The surface that the binder covered on its target, a DUF4265 domain-containing protein, was a patch of strands and loops. It offered methionine and phenylalanine side chains for nonpolar contact, a histidine for hydrogen bonding, and several positively charged lysines and arginines.

Target sequence: MSSENSSVTKGGELPSGEAKAEQESKPERLFKVAFDLPEETASWVPASAELLWTGKTSVKMEVQVRNTPFYVKGIAFADIVRVRADHERREFVFEEFVAESGHSTIRIILKDDKVQEVADSLLRSFDCSWEIDSTGYLWAIDVPPIVDYSLLKAELLRIANDGRIGIEEAALSEVHRERPVSPKSDT

Starting binder, a 66-residue minibinder: MTKEELMARIFFDNDLDLDSPAAFELFERAWEMYLAGVDPEDMYVDVEVNEDDPDDRKVTLRRNLR

Predicted starting complex, target first:
Amino acid sequence: MSSENSSVTKGGELPSGEAKAEQESKPERLFKVAFDLPEETASWVPASAELLWTGKTSVKMEVQVRNTPFYVKGIAFADIVRVRADHERREFVFEEFVAESGHSTIRIILKDDKVQEVADSLLRSFDCSWEIDSTGYLWAIDVPPIVDYSLLKAELLRIANDGRIGIEEAALSEVHRERPVSPKSDT
Amino acid sequence: MTKEELMARIFFDNDLDLDSPAAFELFERAWEMYLAGVDPEDMYVDVEVNEDDPDDRKVTLRRNLR
Repeated sequence: MSSENSSVTKGGELPSGEAKAEQESKPERLFKVAFDLPEETASWVPASAELLWTGKTSVKMEVQVRNTPFYVKGIAFADIVRVRADHERREFVFEEFVAESGHSTIRIILKDDKVQEVADSLLRSFDCSWEIDSTGYLWAIDVPPIVDYSLLKAELLRIANDGRIGIEEAALSEVHRERPVSPKSDT
Repeated sequence: MTKEELMARIFFDNDLDLDSPAAFELFERAWEMYLAGVDPEDMYVDVEVNEDDPDDRKVTLRRNLR
């Protein structure tokens, strides 16, 4: 159990504007939205849908994803999606993708306990955040849009080539889907 | 109005989760009121949060008559 190092970069935490005379704000209430998993994924996961925490936006029934998915594909932190209420399931359910946040979702499977420190240090050096599932071996990584994903990917692949992790690019935003100009024999 | 529209009005608009027994009972009461002709605009959800026990939330459905 390693605690977050205080050297982790956190932007813009200074209060802006004048001091508040009273405590008027309430903590934002998050609520769960079900994202159906395709049959291929559902066959190896314990559930047919993944529940993600979301927050309201200014548009009714459009919500912002507030955690990084472990199973669903095509969804990243802070993405905007439209949802519907489903009375039979007693859930709010994903209906339609609305907007990319610029964040990407990468997942890794740790294949031994010793690689945890390497992965932790690498992700910190790129200012990524991650969530860890109940097994401890599946990490869902949030890659902010300002991260140079080509560099991060190269480091992850190096660890994977040693057989120490598996990697999944679950959702790549436009900024991370760069089309490199390859000097391969032609264009 | 559909069940899904009423569910959104009762739960989404009031930041309520759908998966608790209290939430489901509240929706069933709201749906029965709607079928009986109550205007959804006259339905009001009141949420009381126990500051000492955040898991102890009381959700009531009130009919606002005018």

Every structure here was predicted and every binding outcome inferred from those predictions, with nothing measured.

In the starting model, the binder's first helix laid Met7, Ala8, Phe11 and Phe12 against the target, while its Asp13, Asp15 and Asp19 formed salt bridges with target Lys60, Lys56 and Lys32, respectively. Each trial mutated the best design so far, called the parent, and was compared with it.

With the starting design as the baseline, glutamate 4 to leucine sharply lowered predicted affinity. The glutamate, in the first helix, had rested against target Ala85, whereas the mutant could not be placed reliably on the target. This suggested that the position needed a polar side chain, and the glutamate stayed.

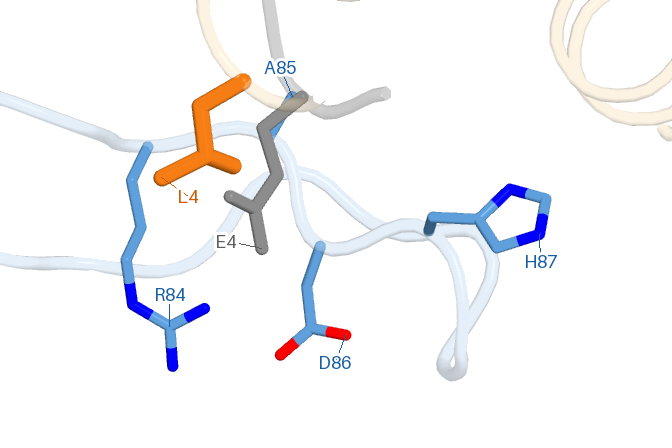
Glutamate 4 to leucine, with the old side chain gray, the new one orange, and target Arg84, Ala85, Asp86 and His87 blue. These views use one predicted model apiece and draw its polar contacts as dashes; the discussion ignores those that don't recur across predictions.

Swapped into the parent together, phenylalanine 12 to tyrosine and leucine 18 to proline boosted predicted binding. In the first helix, Tyr12 kept the backbone hydrogen bond to target Lys56 and the contacts with Lys60, Met61 and Phe92. It lost Val63 but gained a hydrogen bond to the backbone of Met61, as a ring bearing a hydroxyl can. In the following loop, Pro18 still touched target Arg90 and Phe92 but gave up Glu91. Neither mutation could be credited alone, and both were carried forward.

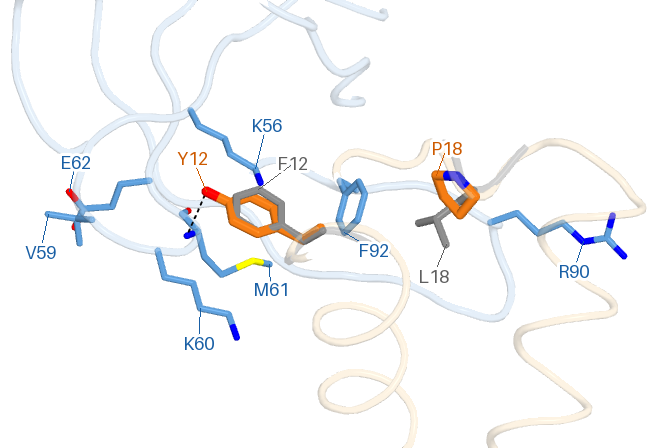
Phenylalanine 12 to tyrosine and leucine 18 to proline near target Lys56, Met61, Arg90 and Phe92, with the old binder laid onto the new pose.

Asparagine 14 to valine was evaluated next, and the prediction for binding was strongly unfavorable. Asn14 had made no lasting target contact, yet the mutant had no dependable binding mode. The contacts did not explain this, though a beta-branched valine may have suited the end of the first helix poorly. The parent was retained.

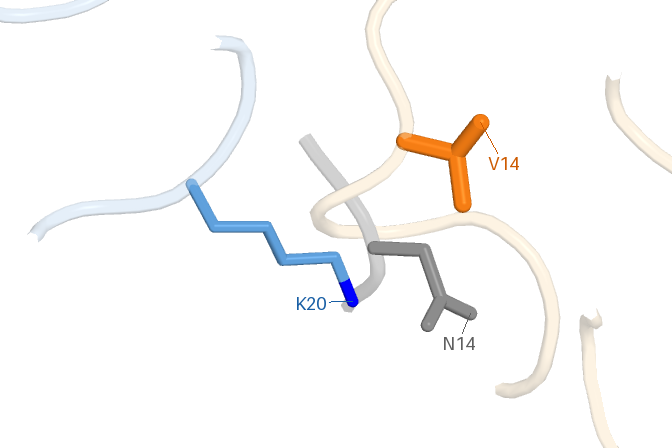
Asparagine 14 to valine with target Lys20, the variant laid onto the parent's pose.

Introduced into this binder, glutamate 4 to aspartate was an improvement for modelled binding. In the parent, Glu4 touched target Ala85 and hydrogen-bonded to His87. The shorter aspartate kept both interactions and added a hydrogen bond to the His87 backbone as the binder shifted on the target. That bond plausibly outweighed the new closeness to the negative charge of target Asp86. This variant became the parent.

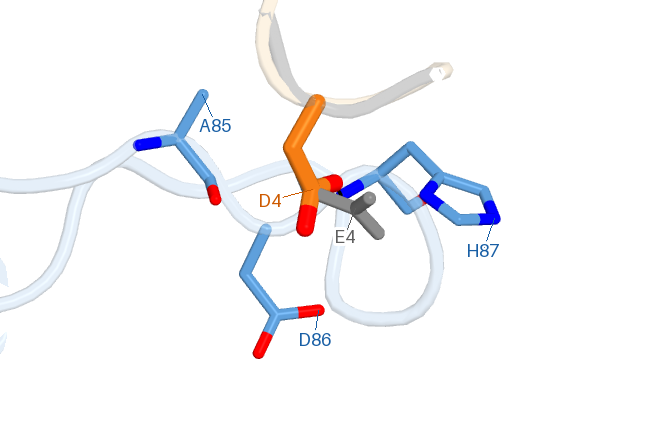
Glutamate 4 to aspartate beside target Ala85, Asp86 and His87, with the old binder laid onto the new pose.

In the model, valine 49 to threonine appeared to leave the binder no better or worse at binding. Neither side chain engaged the target steadily from this site in the first strand. Elsewhere, binder Pro54 gained a backbone hydrogen bond to target Arg29 while binder Asp15 lost one, perhaps an even trade. The mutation was not kept.

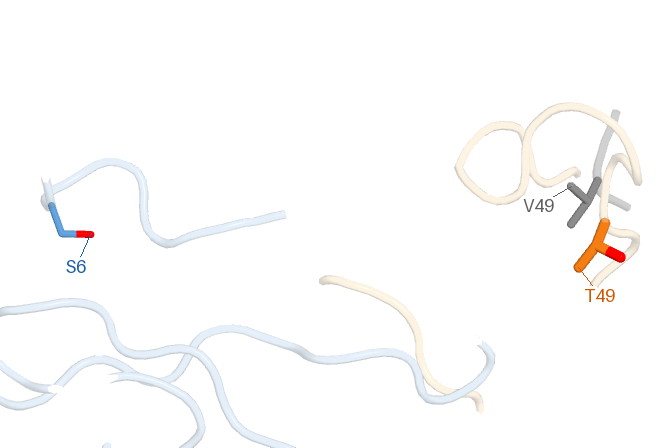
Valine 49 to threonine, shown with target Ser6.

Relative to the parent, methionine 7 to asparagine combined with arginine 62 to tyrosine greatly lowered computed affinity. Met7 had lain against target Ala85, Asp86, His87, Arg90, Glu91 and Phe92, while Arg62, in the binder's second strand, had no stable partner on the target. The double mutant's placement was uncertain. Losing the long, nonpolar methionine was the likelier cause, although this trial did not isolate it. Both mutations were dropped.

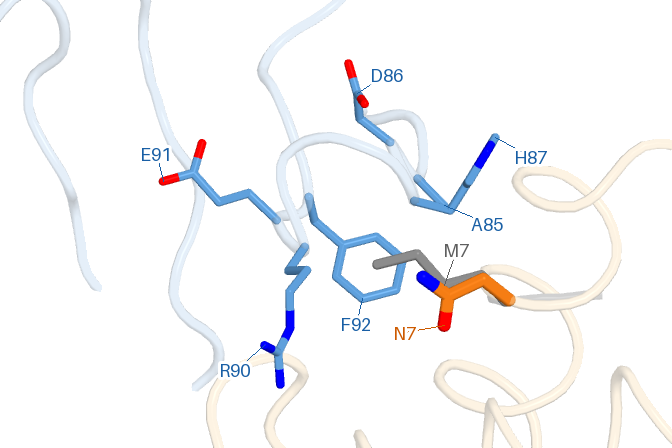
Methionine 7 to asparagine among target Ala85, His87, Arg90 and Phe92, the variant laid onto the parent's pose.

Swapped into the parent, aspartate 13 to glutamate and tyrosine 44 to valine did not appreciably alter predicted binding. The longer acid at helix position 13 preserved the salt bridge to target Lys60, and position 44, in the first strand, made no steady contact either way. Binder Asp15 lost its backbone hydrogen bond to target Arg29 at no evident cost. The parent stood.

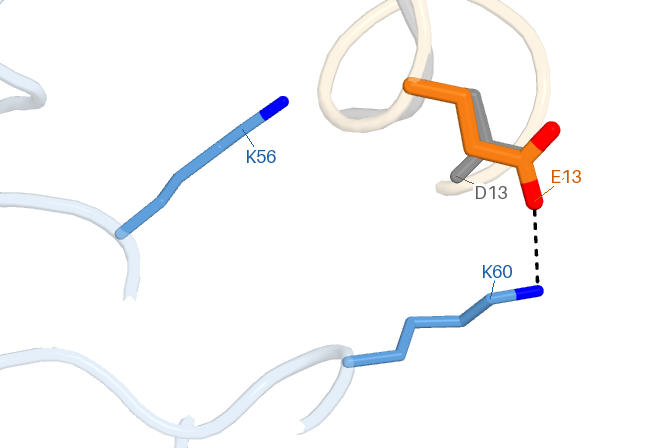
Aspartate 13 to glutamate near target Lys56 and Lys60, with the old binder laid onto the new pose.

Aspartate 15 to proline was assessed for its effect on binding, and the computed verdict was highly unfavorable. From the loop after the first helix, Asp15 had made a salt bridge to target Lys56 and a backbone hydrogen bond to Arg29. With proline, no convincing complex emerged. Proline removes the charge and constrains the backbone, and either effect could have mattered. Asp15 remained.

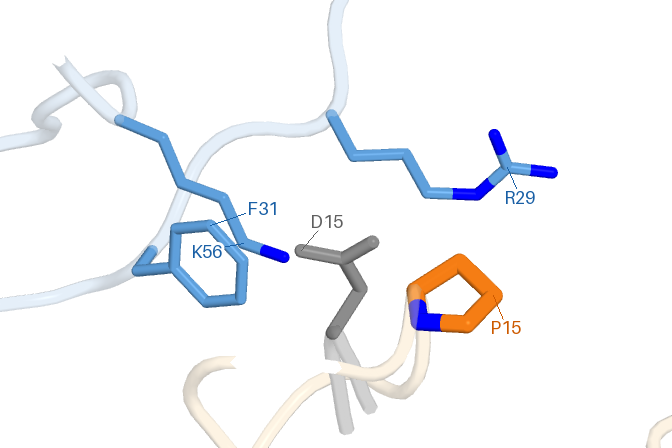
Aspartate 15 to proline beside target Arg29, Phe31 and Lys56.

Introduced into the parent, aspartate 4 to glycine was a major setback for predicted binding. Glycine only grazed target Ala85 and His87, without the aspartate's hydrogen bonds, and binder Phe24 also lost contact with His87. Together with the leucine result, this suggested that position 4 worked by hydrogen bonding, though glycine may also have loosened the helix. The aspartate was kept.

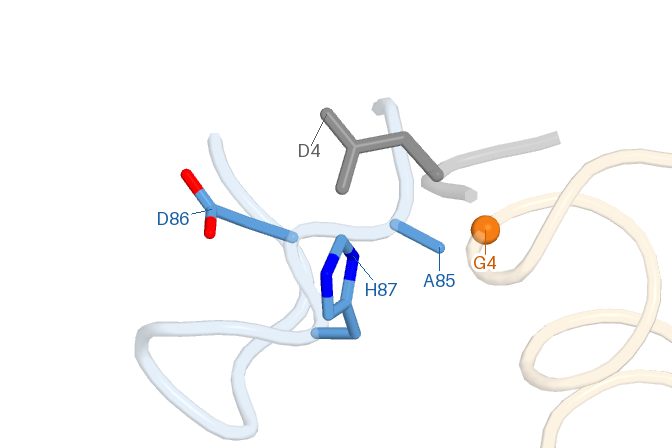
Aspartate 4 to glycine beside target Ala85, Asp86 and His87.

As modelled, arginine 62 to alanine seemed to leave binding where it was. Neither residue held a target contact, and the mutation was set aside. That the arginine was dispensable strengthened the suspicion that position 7 explained the earlier paired result, without clearing tyrosine at position 62.

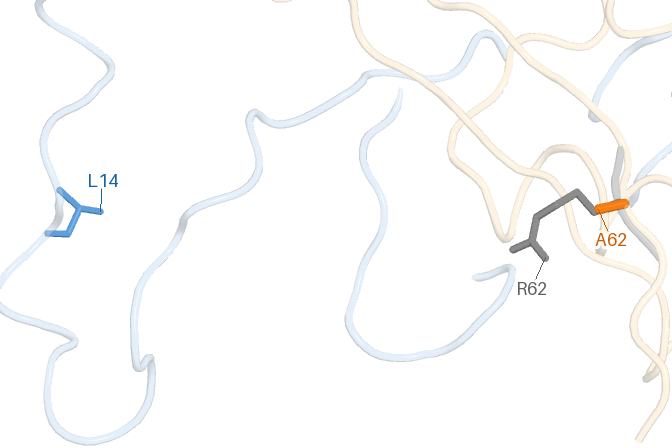
Arginine 62 to alanine, shown with target Leu14.

Against the parent as baseline, alanine 8 to leucine with tyrosine 12 to arginine steeply lowered expected affinity. Both original helix residues had touched target Met61, and Tyr12 also lay against Phe31, Lys56, Lys60 and Phe92. The mutant found no well-defined position on the target. Leucine may have crowded Met61, or arginine may have been repelled by the lysines while giving up the ring's contacts. Neither was carried forward.

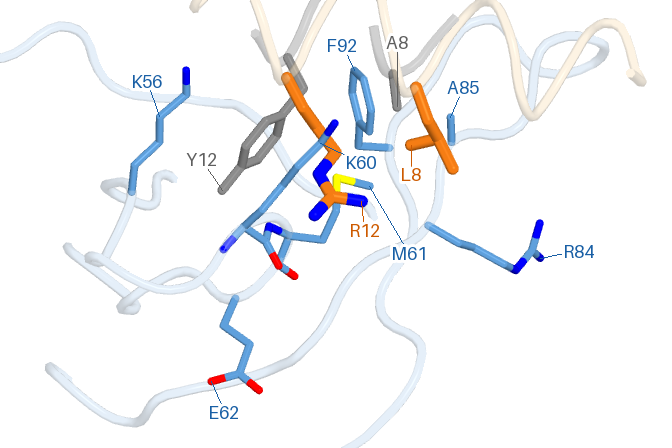
Alanine 8 to leucine and tyrosine 12 to arginine near target Lys56, Lys60, Met61 and Phe92, the variant laid onto the parent's pose.

Placed in the parent, valine 49 to tyrosine left predicted binding essentially unaltered. The larger side chain brushed target Lys26 where valine had made no steady contact, but so light a touch apparently added little. The valine stayed.

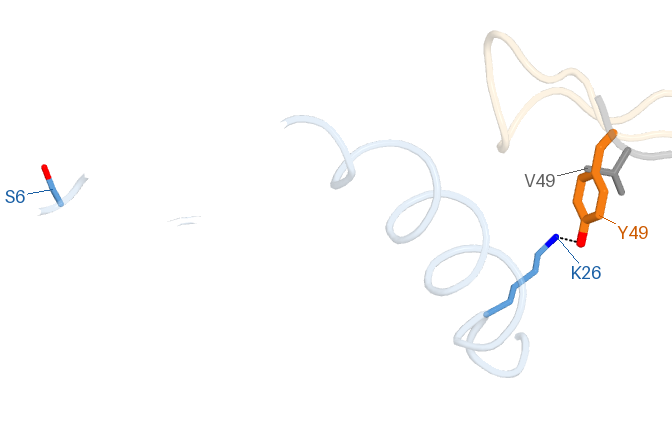
Valine 49 to tyrosine, shown with target Ser6 and Lys26.

Tyrosine 44 to phenylalanine was evaluated, and the prediction for binding was neutral. With or without its hydroxyl, this strand residue made no persistent contact with the target. The parent was unchanged.

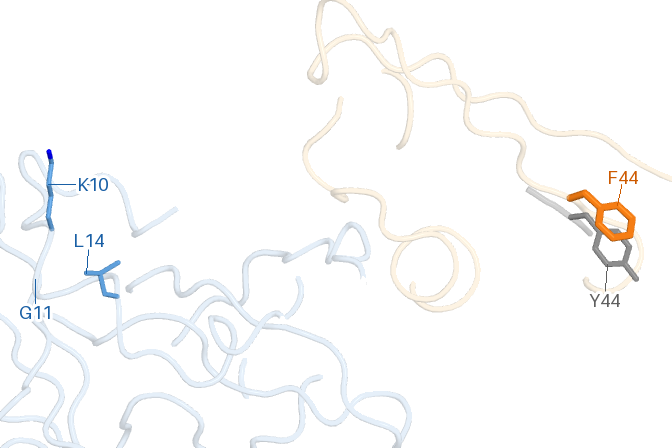
Tyrosine 44 to phenylalanine, shown with target Lys10, Gly11 and Leu14.

Introduced on its own, tyrosine 12 to phenylalanine was a neutral change for modelled binding. This reversion lost the hydrogen bond to the backbone of target Met61, regained Val63 and kept the other contacts. The ring therefore seemed to matter more than the hydroxyl, hinting that Pro18 contributed to the earlier paired gain, although position 4 had since changed. Tyr12 remained.

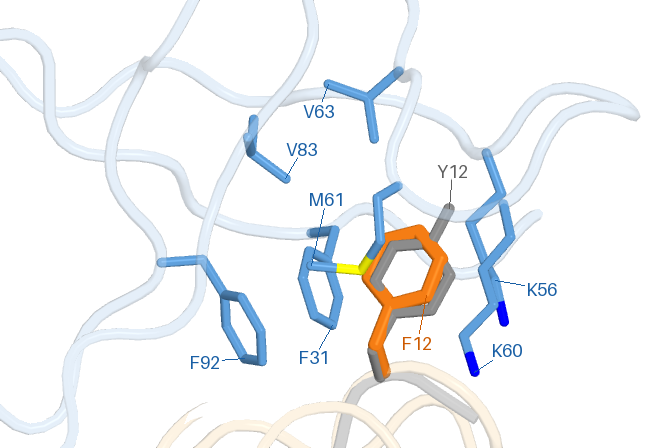
Tyrosine 12 to phenylalanine among target Phe31, Lys56, Met61, Val63 and Phe92.

In the model, aspartate 46 to phenylalanine appeared to leave the binder far worse at binding. Asp46, in the first strand, had no steady target contact, yet the mutant could not be positioned with any certainty. The contacts offered no explanation, and the mutation was discarded.

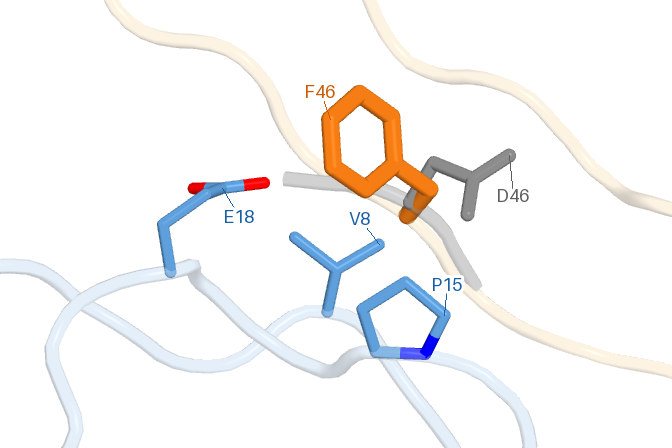
Aspartate 46 to phenylalanine with target Val8, Pro15 and Glu18, the variant laid onto the parent's pose.

Compared with the parent, tyrosine 12 to glutamine greatly lowered predicted affinity. The tyrosine had nestled against target Phe31, Met61 and Phe92, and without it no reliable complex was obtained. Glutamine can hydrogen-bond but lacks a broad nonpolar face, so this result and the tolerance of phenylalanine both pointed to a need for the aromatic ring. The parent was retained.

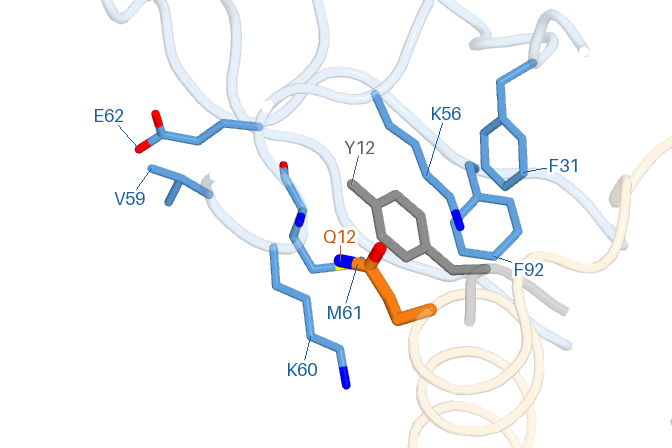
Tyrosine 12 to glutamine among target Phe31, Lys56, Met61 and Phe92, the variant laid onto the parent's pose.

Swapped into the parent, proline 18 to threonine boosted computed binding. Thr18 kept the contact with target Phe92 but lost Arg90, and binder Phe24 no longer touched target His87. These losses did not explain the gain, though a small polar residue may have suited the loop better. The threonine was carried forward.

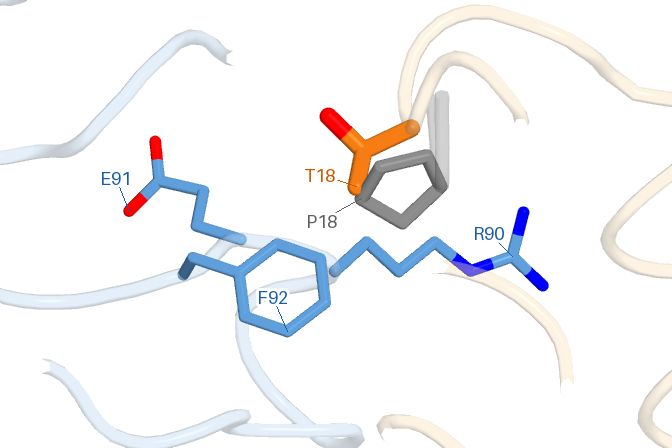
Proline 18 to threonine beside target Arg90, Glu91 and Phe92.

Leucine 16 to phenylalanine was evaluated in this new parent, and the predicted effect on binding was neutral. The loop leucine had made no lasting target contact, and the ring only skimmed target Phe31, while binder Arg57 stopped resting against target Arg29. The mutation was not kept.

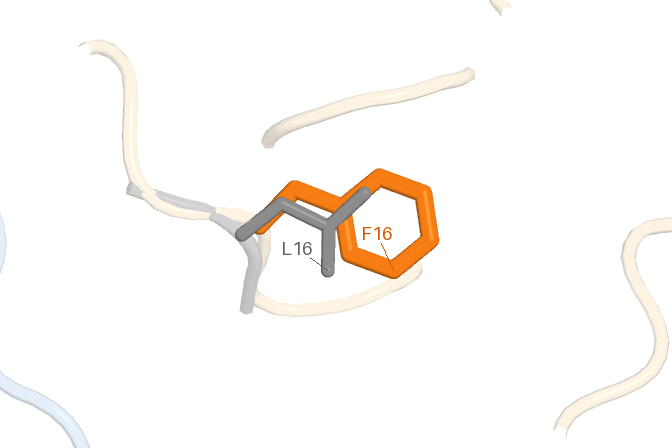
Leucine 16 to phenylalanine, with no target residue close enough to be drawn.

The best design in the series differed from the start by glutamate 4 to aspartate, phenylalanine 12 to tyrosine and leucine 18 to threonine. It ranked far above the start in predicted binding, and its interface was modelled with confidence.

Final sequence: MTKDELMARIFYDNDLDTDSPAAFELFERAWEMYLAGVDPEDMYVDVEVNEDDPDDRKVTLRRNLR

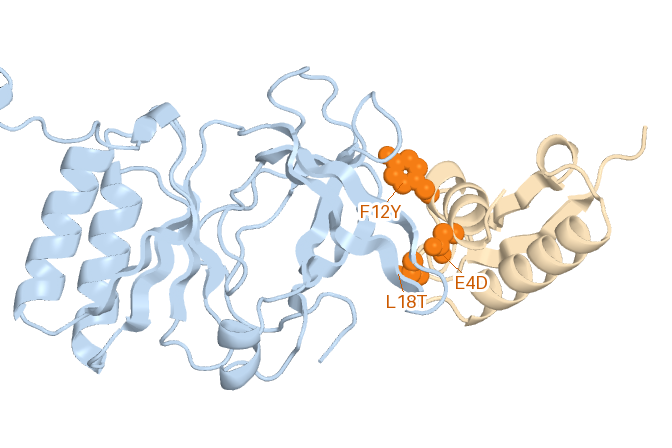
The final complex, with the target pale blue, the binder pale orange and the side chains that differ from the start as orange spheres.

Overall, the predictions favored a binder that held this target mainly through its first helix and the following loop. Position 4 did best with aspartate, hydrogen-bonded to target His87, and position 12 with an aromatic ring, tyrosine or phenylalanine, against target Met61 and Phe92. Methionine at 7 and a small alanine at 8 looked worth keeping, though each was changed only alongside another mutation. Acidic residues at 13, 15 and 19 complemented the target's lysines, with either acid accepted at 13, and threonine was preferred at 18.

The predictions argued against leucine or glycine at binder position 4, a nonaromatic residue at 12, valine at 14 and proline at 15. The mutations tried in the binder's strands brought no predicted gain, and phenylalanine at 46 was strongly disfavored, so a position without target contacts was not necessarily free to change.